Minibinder variants against a Chitinophagaceae sigma-24 subunit

A helical tyrosine, flanked by nonpolar and basic side chains, marked the binding site on this target, an ECF-subfamily RNA polymerase sigma-24 subunit from Chitinophagaceae.

Target sequence: MDFQQLSDAALLQSIRGDDATAFKVLYDRYWESLYLKACKRVDKDEAKDMVQEVMTTLWRRRNDIVVHEDGQIGRYLHTAIKYRVISHYAYLSNEIPNTDLFTALNSQEVANNLEAKELSELLEQEINRLPARMQQIFRMSREDDFSIADIARQLNLSEQTIKNQLTEALRRIRESIKQKDYGDWVFLLILLYYSSH

Starting 83-residue minibinder: MTEKERKEEIRQLILKAASKLNKVSDNVDDDDAQRDIIKALIRIIAIAKPAGVKDAAKQVIKDTVKNIDGDEVVDIDIDDYVF

In silico complex, binder last:
Amino acid sequence: MDFQQLSDAALLQSIRGDDATAFKVLYDRYWESLYLKACKRVDKDEAKDMVQEVMTTLWRRRNDIVVHEDGQIGRYLHTAIKYRVISHYAYLSNEIPNTDLFTALNSQEVANNLEAKELSELLEQEINRLPARMQQIFRMSREDDFSIADIARQLNLSEQTIKNQLTEALRRIRESIKQKDYGDWVFLLILLYYSSH
Amino acid sequence: MTEKERKEEIRQLILKAASKLNKVSDNVDDDDAQRDIIKALIRIIAIAKPAGVKDAAKQVIKDTVKNIDGDEVVDIDIDDYVF
């Protein structure tokens, strides 16, 4: 049977019948697009490994995958490569685990009270260092739960200006925390505290 | 507080922080700012795994993939592709 002319759905049907030739045809259709997508984020050898892992998983799960349309396998594979890339980035970002934050999250002292108060004080210090307009917009978003549209209307500014100010506020707070050698975990804890209120 | 109760509190904090970061990402247009937010989301994912809240990490990965490239994302079994 000439598998090269079959649709993806027909190839998957043959693959469910354990047809390795049909699998090779599907592999040949998709490997380069998956590889190029992975290469945007990881090096070439890592990208090759990720493509191989995604295709091996497709083979292993061939009887569990539901495909109704011909383009759906391609979308499945491109979604899968994104998950692998994100998971890989999490490992690369954590070659030396952030044990300070992990310890803080599991510590009774952090979870109970003291770190929350200290984090609130640090956040207030960083907010107070923002330019006046930016500080006002940030507090309206955080403390008063105003939507961007509400803030824009109340301050007579465009919604894009409000978005730009919130973006820059977060950027400045993060950079200030980094310059003070607190590390990335302090910014994450500030966001966790902020989101709980 | 039991260890189970502590893990559940950590899970909820992680999910709330990730939800907030993804909401902020939806509201900003600047590529540099979006990249910083994605890096923070990746840090949350990296922390959640050793903290024993793997299901929270998987939910954060799902939400992050939806926000990264704007490409169509289909529902797949994430367990096959992460961790």

That tyrosine, target Tyr83, lay against the binder's third and fourth helices and the loop between them. All structures and outcomes here came from computational prediction and assessment of the interface, not from measurement. Each variant was built on and compared with the reference, meaning the best design up to that point. All changes were to the binder.

1. I76P replaced a loop isoleucine lying against target Tyr76, Thr79, Ala80 and Tyr83, and D80S removed a helix 4 aspartate that touched Thr57 and paired with Arg61. The variant underperformed the starting design in silico. It could not be placed reliably on the target, so a distorted loop or a lost salt bridge remained only possible causes.

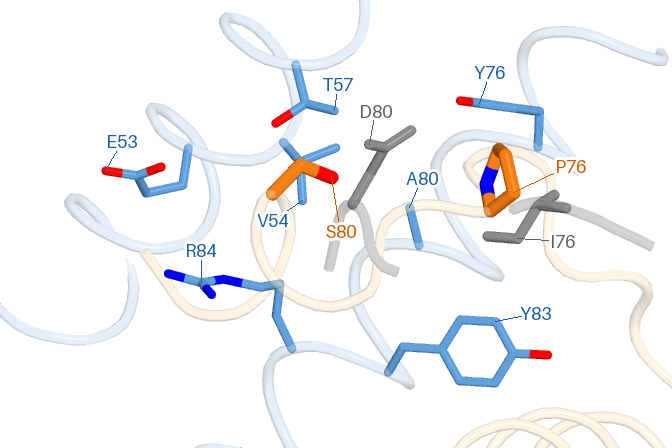
D80S and I76P overlaid on the earlier pose near target Thr57, Tyr76 and Tyr83, with old side chains gray, new ones orange and target residues blue. The close-ups each come from a single predicted structure, whose polar contacts are dashed; a bond that most other predictions lack is treated as absent in the text.

2. D71Y and D77Y exchanged loop aspartates, the first salt-bridged to target Lys37 and Lys82, the second to Arg61. In silico, the pair underperformed the reference. No dependable binding arrangement emerged, perhaps because tyrosines could not supply the negative charge that complemented this basic surface.

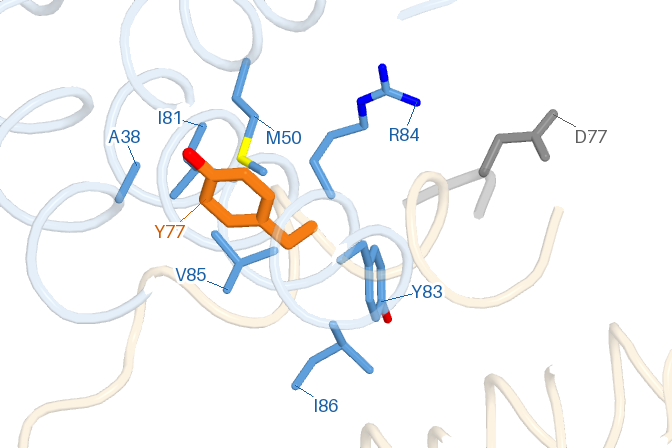
D77Y overlaid on the earlier pose, with target Tyr83, Arg84 and Ile86.

3. P50K replaced a helix 2 proline touching target Phe102, while I61A shortened a helix 3 residue resting on Tyr83 and Ile86. This variant outperformed the reference in silico, and both changes were kept. Lys50 found no lasting partner, Ala61 retained target Tyr83, and the backbone of binder Ile68 gained a hydrogen bond to target Lys82. The contacts did not clearly explain the gain.

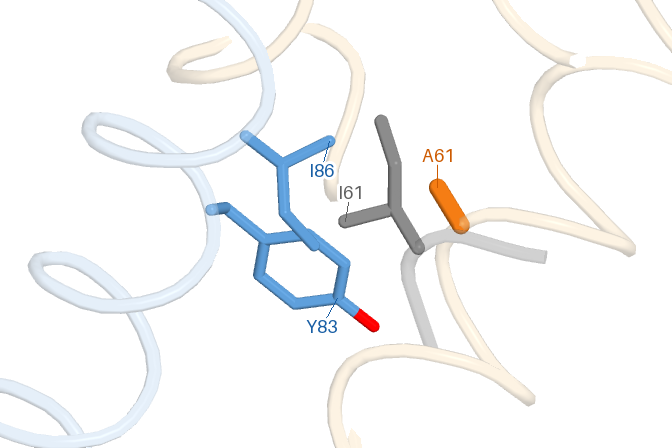
I61A beside target Tyr83 and Ile86.

4. R43W changed a helix 2 arginine that touched target Ser93, and I68M a loop residue against Lys82 and Ile86. Together they outperformed the reference in silico and were carried forward. The binder shifted, with Trp43 hydrogen-bonding to target Ser93 and meeting Pro97, Trp185, Leu188 and Leu189, while Met68 lay against Arg41, Lys82 and Val85. Covering a nonpolar patch with an indole ring plausibly helped, though this variant did not separate the changes.

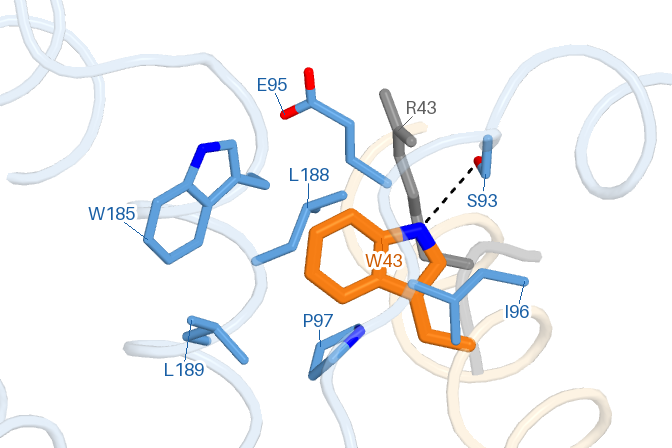
R43W among target Ser93, Pro97, Trp185, Leu188 and Leu189.

5. D36E lengthened a helix 2 acid that paired with target Arg174 and touched Phe187. It performed about level with the reference in silico and was not kept. Glu36 held the salt bridge without the phenylalanine contact, suggesting that either acid could serve.

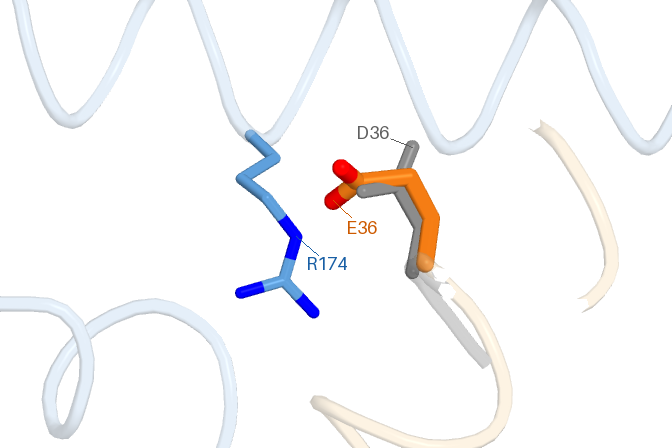
D36E and target Arg174, with the old binder overlaid on the new pose.

6. I42A trimmed a helix 2 side chain facing target Ile86, Tyr89 and Ala90. By a large margin, it outperformed the reference in silico and took its place. Ala42 kept the same neighbors, while binder Arg35 reached target Tyr89 and binder Ala61 met Tyr83. A methyl group probably let the helices settle together where the branched isoleucine had crowded them.

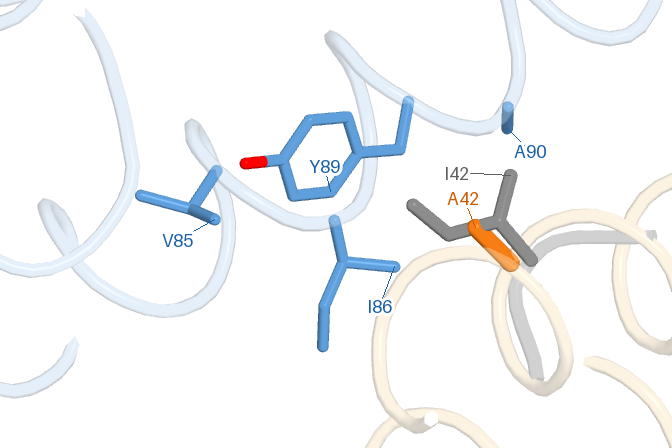
I42A facing target Ile86, Tyr89 and Ala90.

7. I10L altered a helix 1 contact with target Thr99, and A46P replaced a helix 2 alanine that only grazed Ala90 and Ser93. The result in silico was essentially unchanged, so the reference stood. Leu10 added target Phe102 and Pro46 met Ile96, but binder Ala17 lost Phe102. Gains and losses may have cancelled.

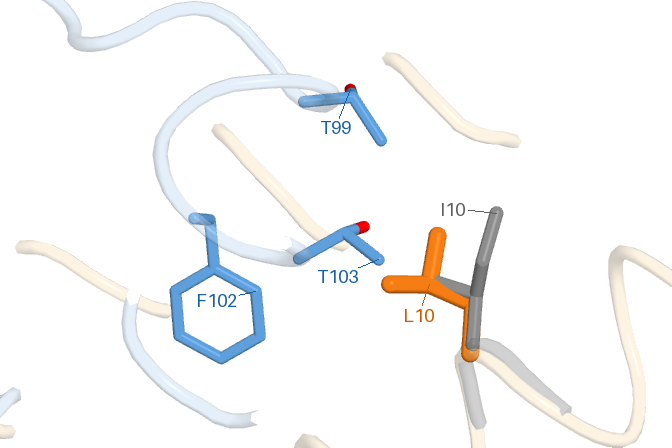
I10L near target Thr99, Phe102 and Thr103.

8. Q34A and I38V shortened helix 2 residues, the glutamine skimming target Arg41 and the isoleucine resting on Arg41 and Tyr89. The variant roughly matched the reference in silico and was set aside. Ala34 had no consistent partner and Val38 kept target Tyr89, so the removed atoms apparently contributed little.

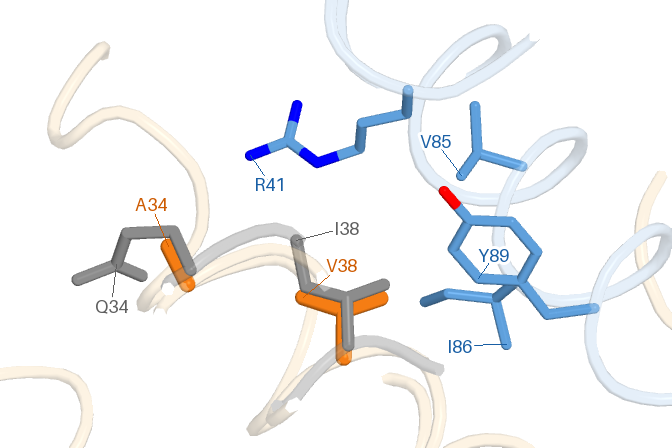
I38V and Q34A with target Arg41, Ile86 and Tyr89.

9. Y81V removed a helix 4 tyrosine that contacted target Val54, Thr57, Tyr76, Ala80 and Arg84, with hydrogen bonds to Tyr76 and, through backbone, Arg84. In silico it came out about even, and the tyrosine stayed. Val81 touched only target Tyr83. The contacts did not explain this tolerance, a reminder that a well-connected residue need not be essential.

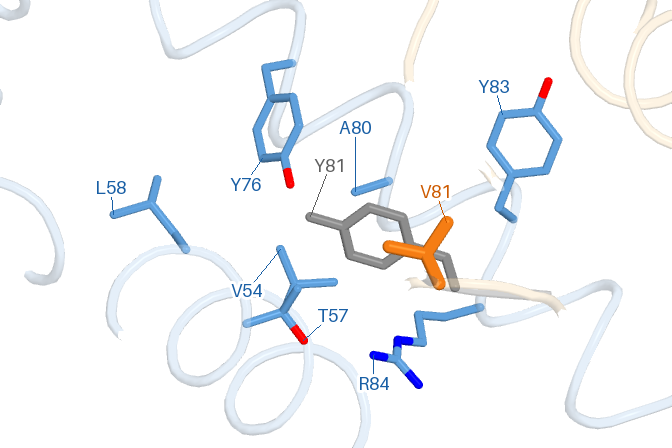
Y81V among target Val54, Thr57, Tyr76, Tyr83 and Arg84.

10. W43L reduced the helix 2 tryptophan, then lying against target Ser93, Ile96, Phe102, Leu189 and Leu192. Leucine underperformed tryptophan in silico and was dropped. Leu43 reached only target Leu188. This single change suggested that nonpolar character was not enough, and that the patch favored a broad ring.

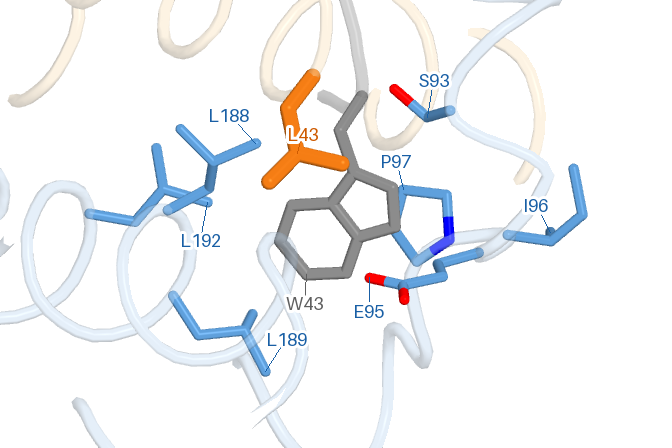
W43L with target Ser93, Ile96, Leu188, Leu189 and Leu192.

11. V24L enlarged a helix 1 valine on target Tyr194, and A33I a helix 2 alanine that scarcely reached Arg174. The combination outperformed the reference in silico and succeeded it. Both new side chains met target Leu170, with Leu24 keeping Tyr194 and Ile33 adding Arg171. Binder Arg6 and Lys16 also gained salt bridges to target Asp100 and Asp144, respectively. Fuller packing around Leu170 was a likely reason, with neither change separately creditable.

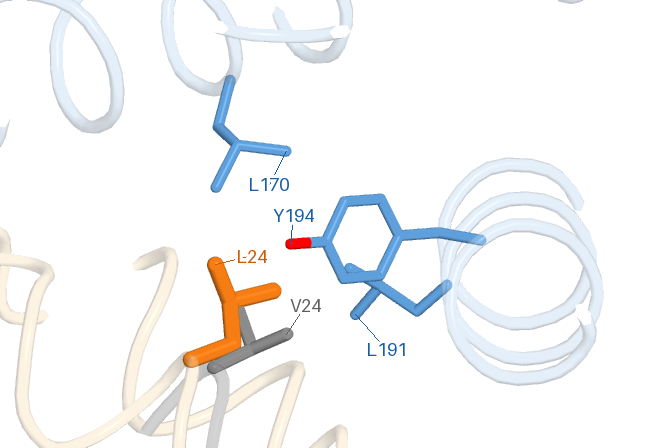
V24L beside target Leu170, Leu191 and Tyr194.

12. L13K put a charge where helix 1 leaned on target Thr103 and Asn106, and V65L enlarged a helix 3 residue against Lys82 and Tyr83. The variant underperformed in silico, leaving the reference in place. Lys13 traded its packing for a hydrogen bond to target Asn106, Leu65 added Ile86, and binder Arg6 lost its salt bridge. Looser helix 1 packing, extra bulk at position 65, or both could have been responsible.

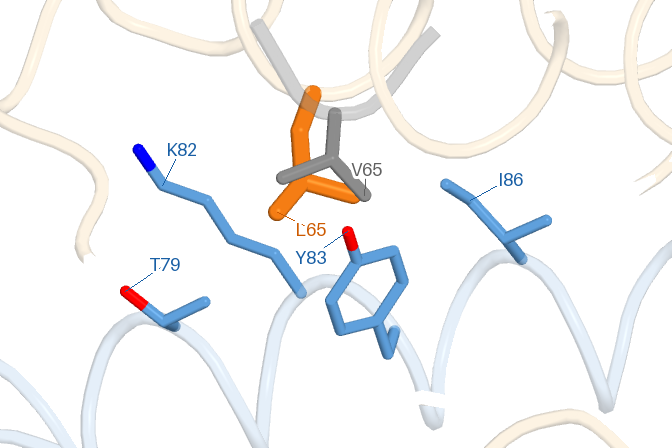
V65L near target Lys82, Tyr83 and Ile86.

13. A42Y replaced the alanine facing target Ile86, Tyr89 and Ala90, while V74L changed a loop valine that touched Arg75 and Tyr76 and made a backbone hydrogen bond to Thr79. These changes underperformed in silico and were discarded. Leu74 preserved its contacts, and Tyr42 added target Ser87. Renewed crowding at position 42 would fit variant 6, although V74L could not be excluded.

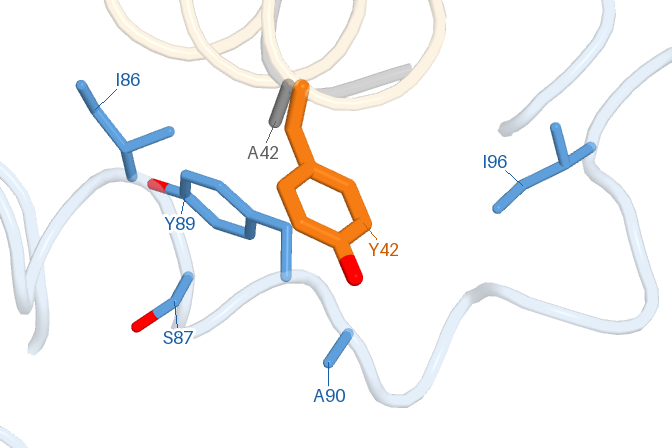
A42Y with target Ile86, Ser87, Tyr89 and Ala90.

14. I76M exchanged the loop isoleucine set against target Tyr76, Thr79, Ala80 and Tyr83. Performance in silico was on a par with the reference, which was retained. Met76 kept every partner, so a flexible nonpolar side chain of similar size seemed an adequate substitute.

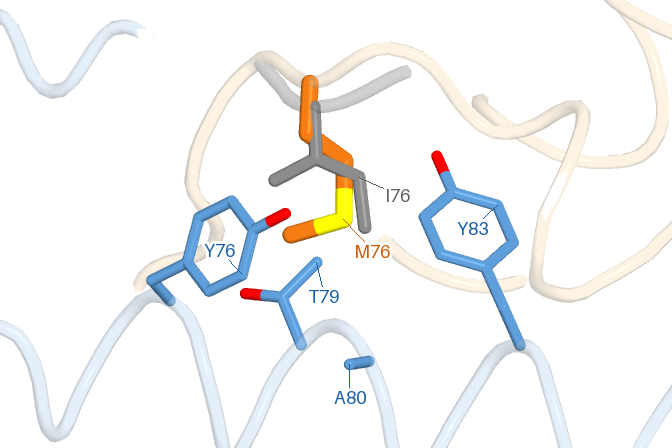
I76M among target Tyr76, Thr79, Ala80 and Tyr83.

15. V65L again enlarged the valine on target Lys82 and Tyr83, now with D71N, which neutralized the aspartate paired with Lys37 and Lys82. In silico this variant underperformed, and neither change was kept. Leu65 had the valine's partners, whereas Asn71 held no stable contact. Lost charge pairing would agree with variant 2, but a cost from Leu65 would equally agree with variant 12.

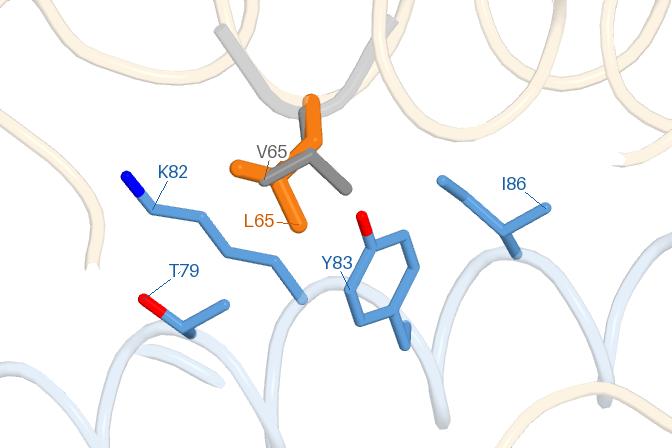
V65L with target Thr79, Lys82, Tyr83 and Ile86.

16. R35E reversed the charge of a helix 2 arginine that touched target Arg41 and hydrogen-bonded to the Lys40 backbone. It roughly tied with the reference in silico and was not adopted. Glu35 formed a salt bridge with target Arg41 and a hydrogen bond to Tyr89, but binder Asp69 lost its bridge to Lys40, possibly offsetting them.

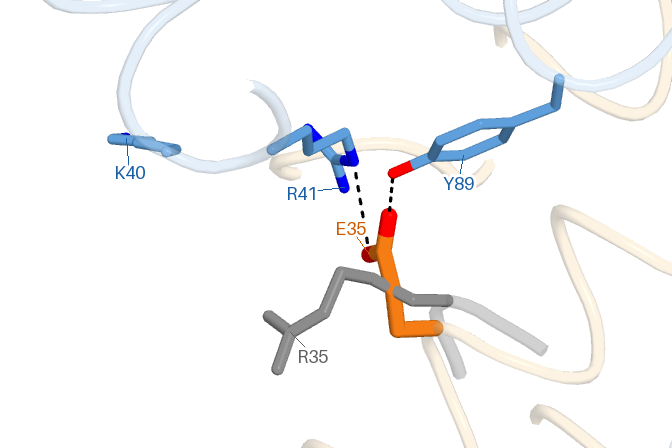
R35E near target Lys40, Arg41 and Tyr89.

The best design was variant 11, carrying V24L, A33I, I42A, R43W, P50K, I61A and I68M. It far outperformed the start in silico, and its interface was predicted with confidence.

Final sequence: MTEKERKEEIRQLILKAASKLNKLSDNVDDDDIQRDIIKALAWIIAIAKKAGVKDAAKQVAKDTVKNMDGDEVVDIDIDDYVF

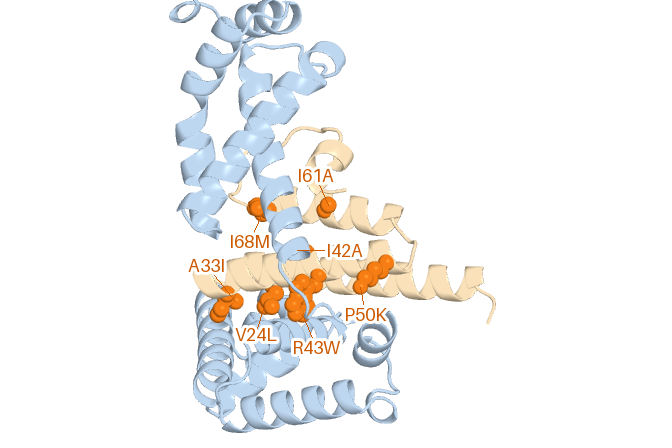
The final complex, with the target pale blue, the binder pale orange and side chains that differ from the start as orange spheres.

The predictions most clearly favored a small residue at binder position 42, against target Ile86, Tyr89 and Ala90, next to a tryptophan at 43 spanning Ile96, Pro97, Trp185, Leu188 and Leu189. With support only from paired changes, they also favored larger aliphatic residues at 24 and 33 around target Leu170, methionine at 68, and alanine at 61 with lysine at 50.

Nonpolar binder residues at 61, 65, 76, 78 and 82 covered target Tyr83, while acids at 69, 71, 72, 77 and 80 met the basic surface of Lys37, Lys40, Arg41, Arg61, Arg75 and Lys82. Binder positions 10, 34, 35, 36, 38, 46 and 81 tolerated the substitutions tried, as did 76 with methionine. For predicted binding, the main things to avoid were bulk at 42 and shrinking 43 to leucine. Less certainly, because they were never tested alone, the predictions disfavored lysine at 13, leucine at 65 or 74, proline at 76, and removal of the acids at 71, 77 and 80.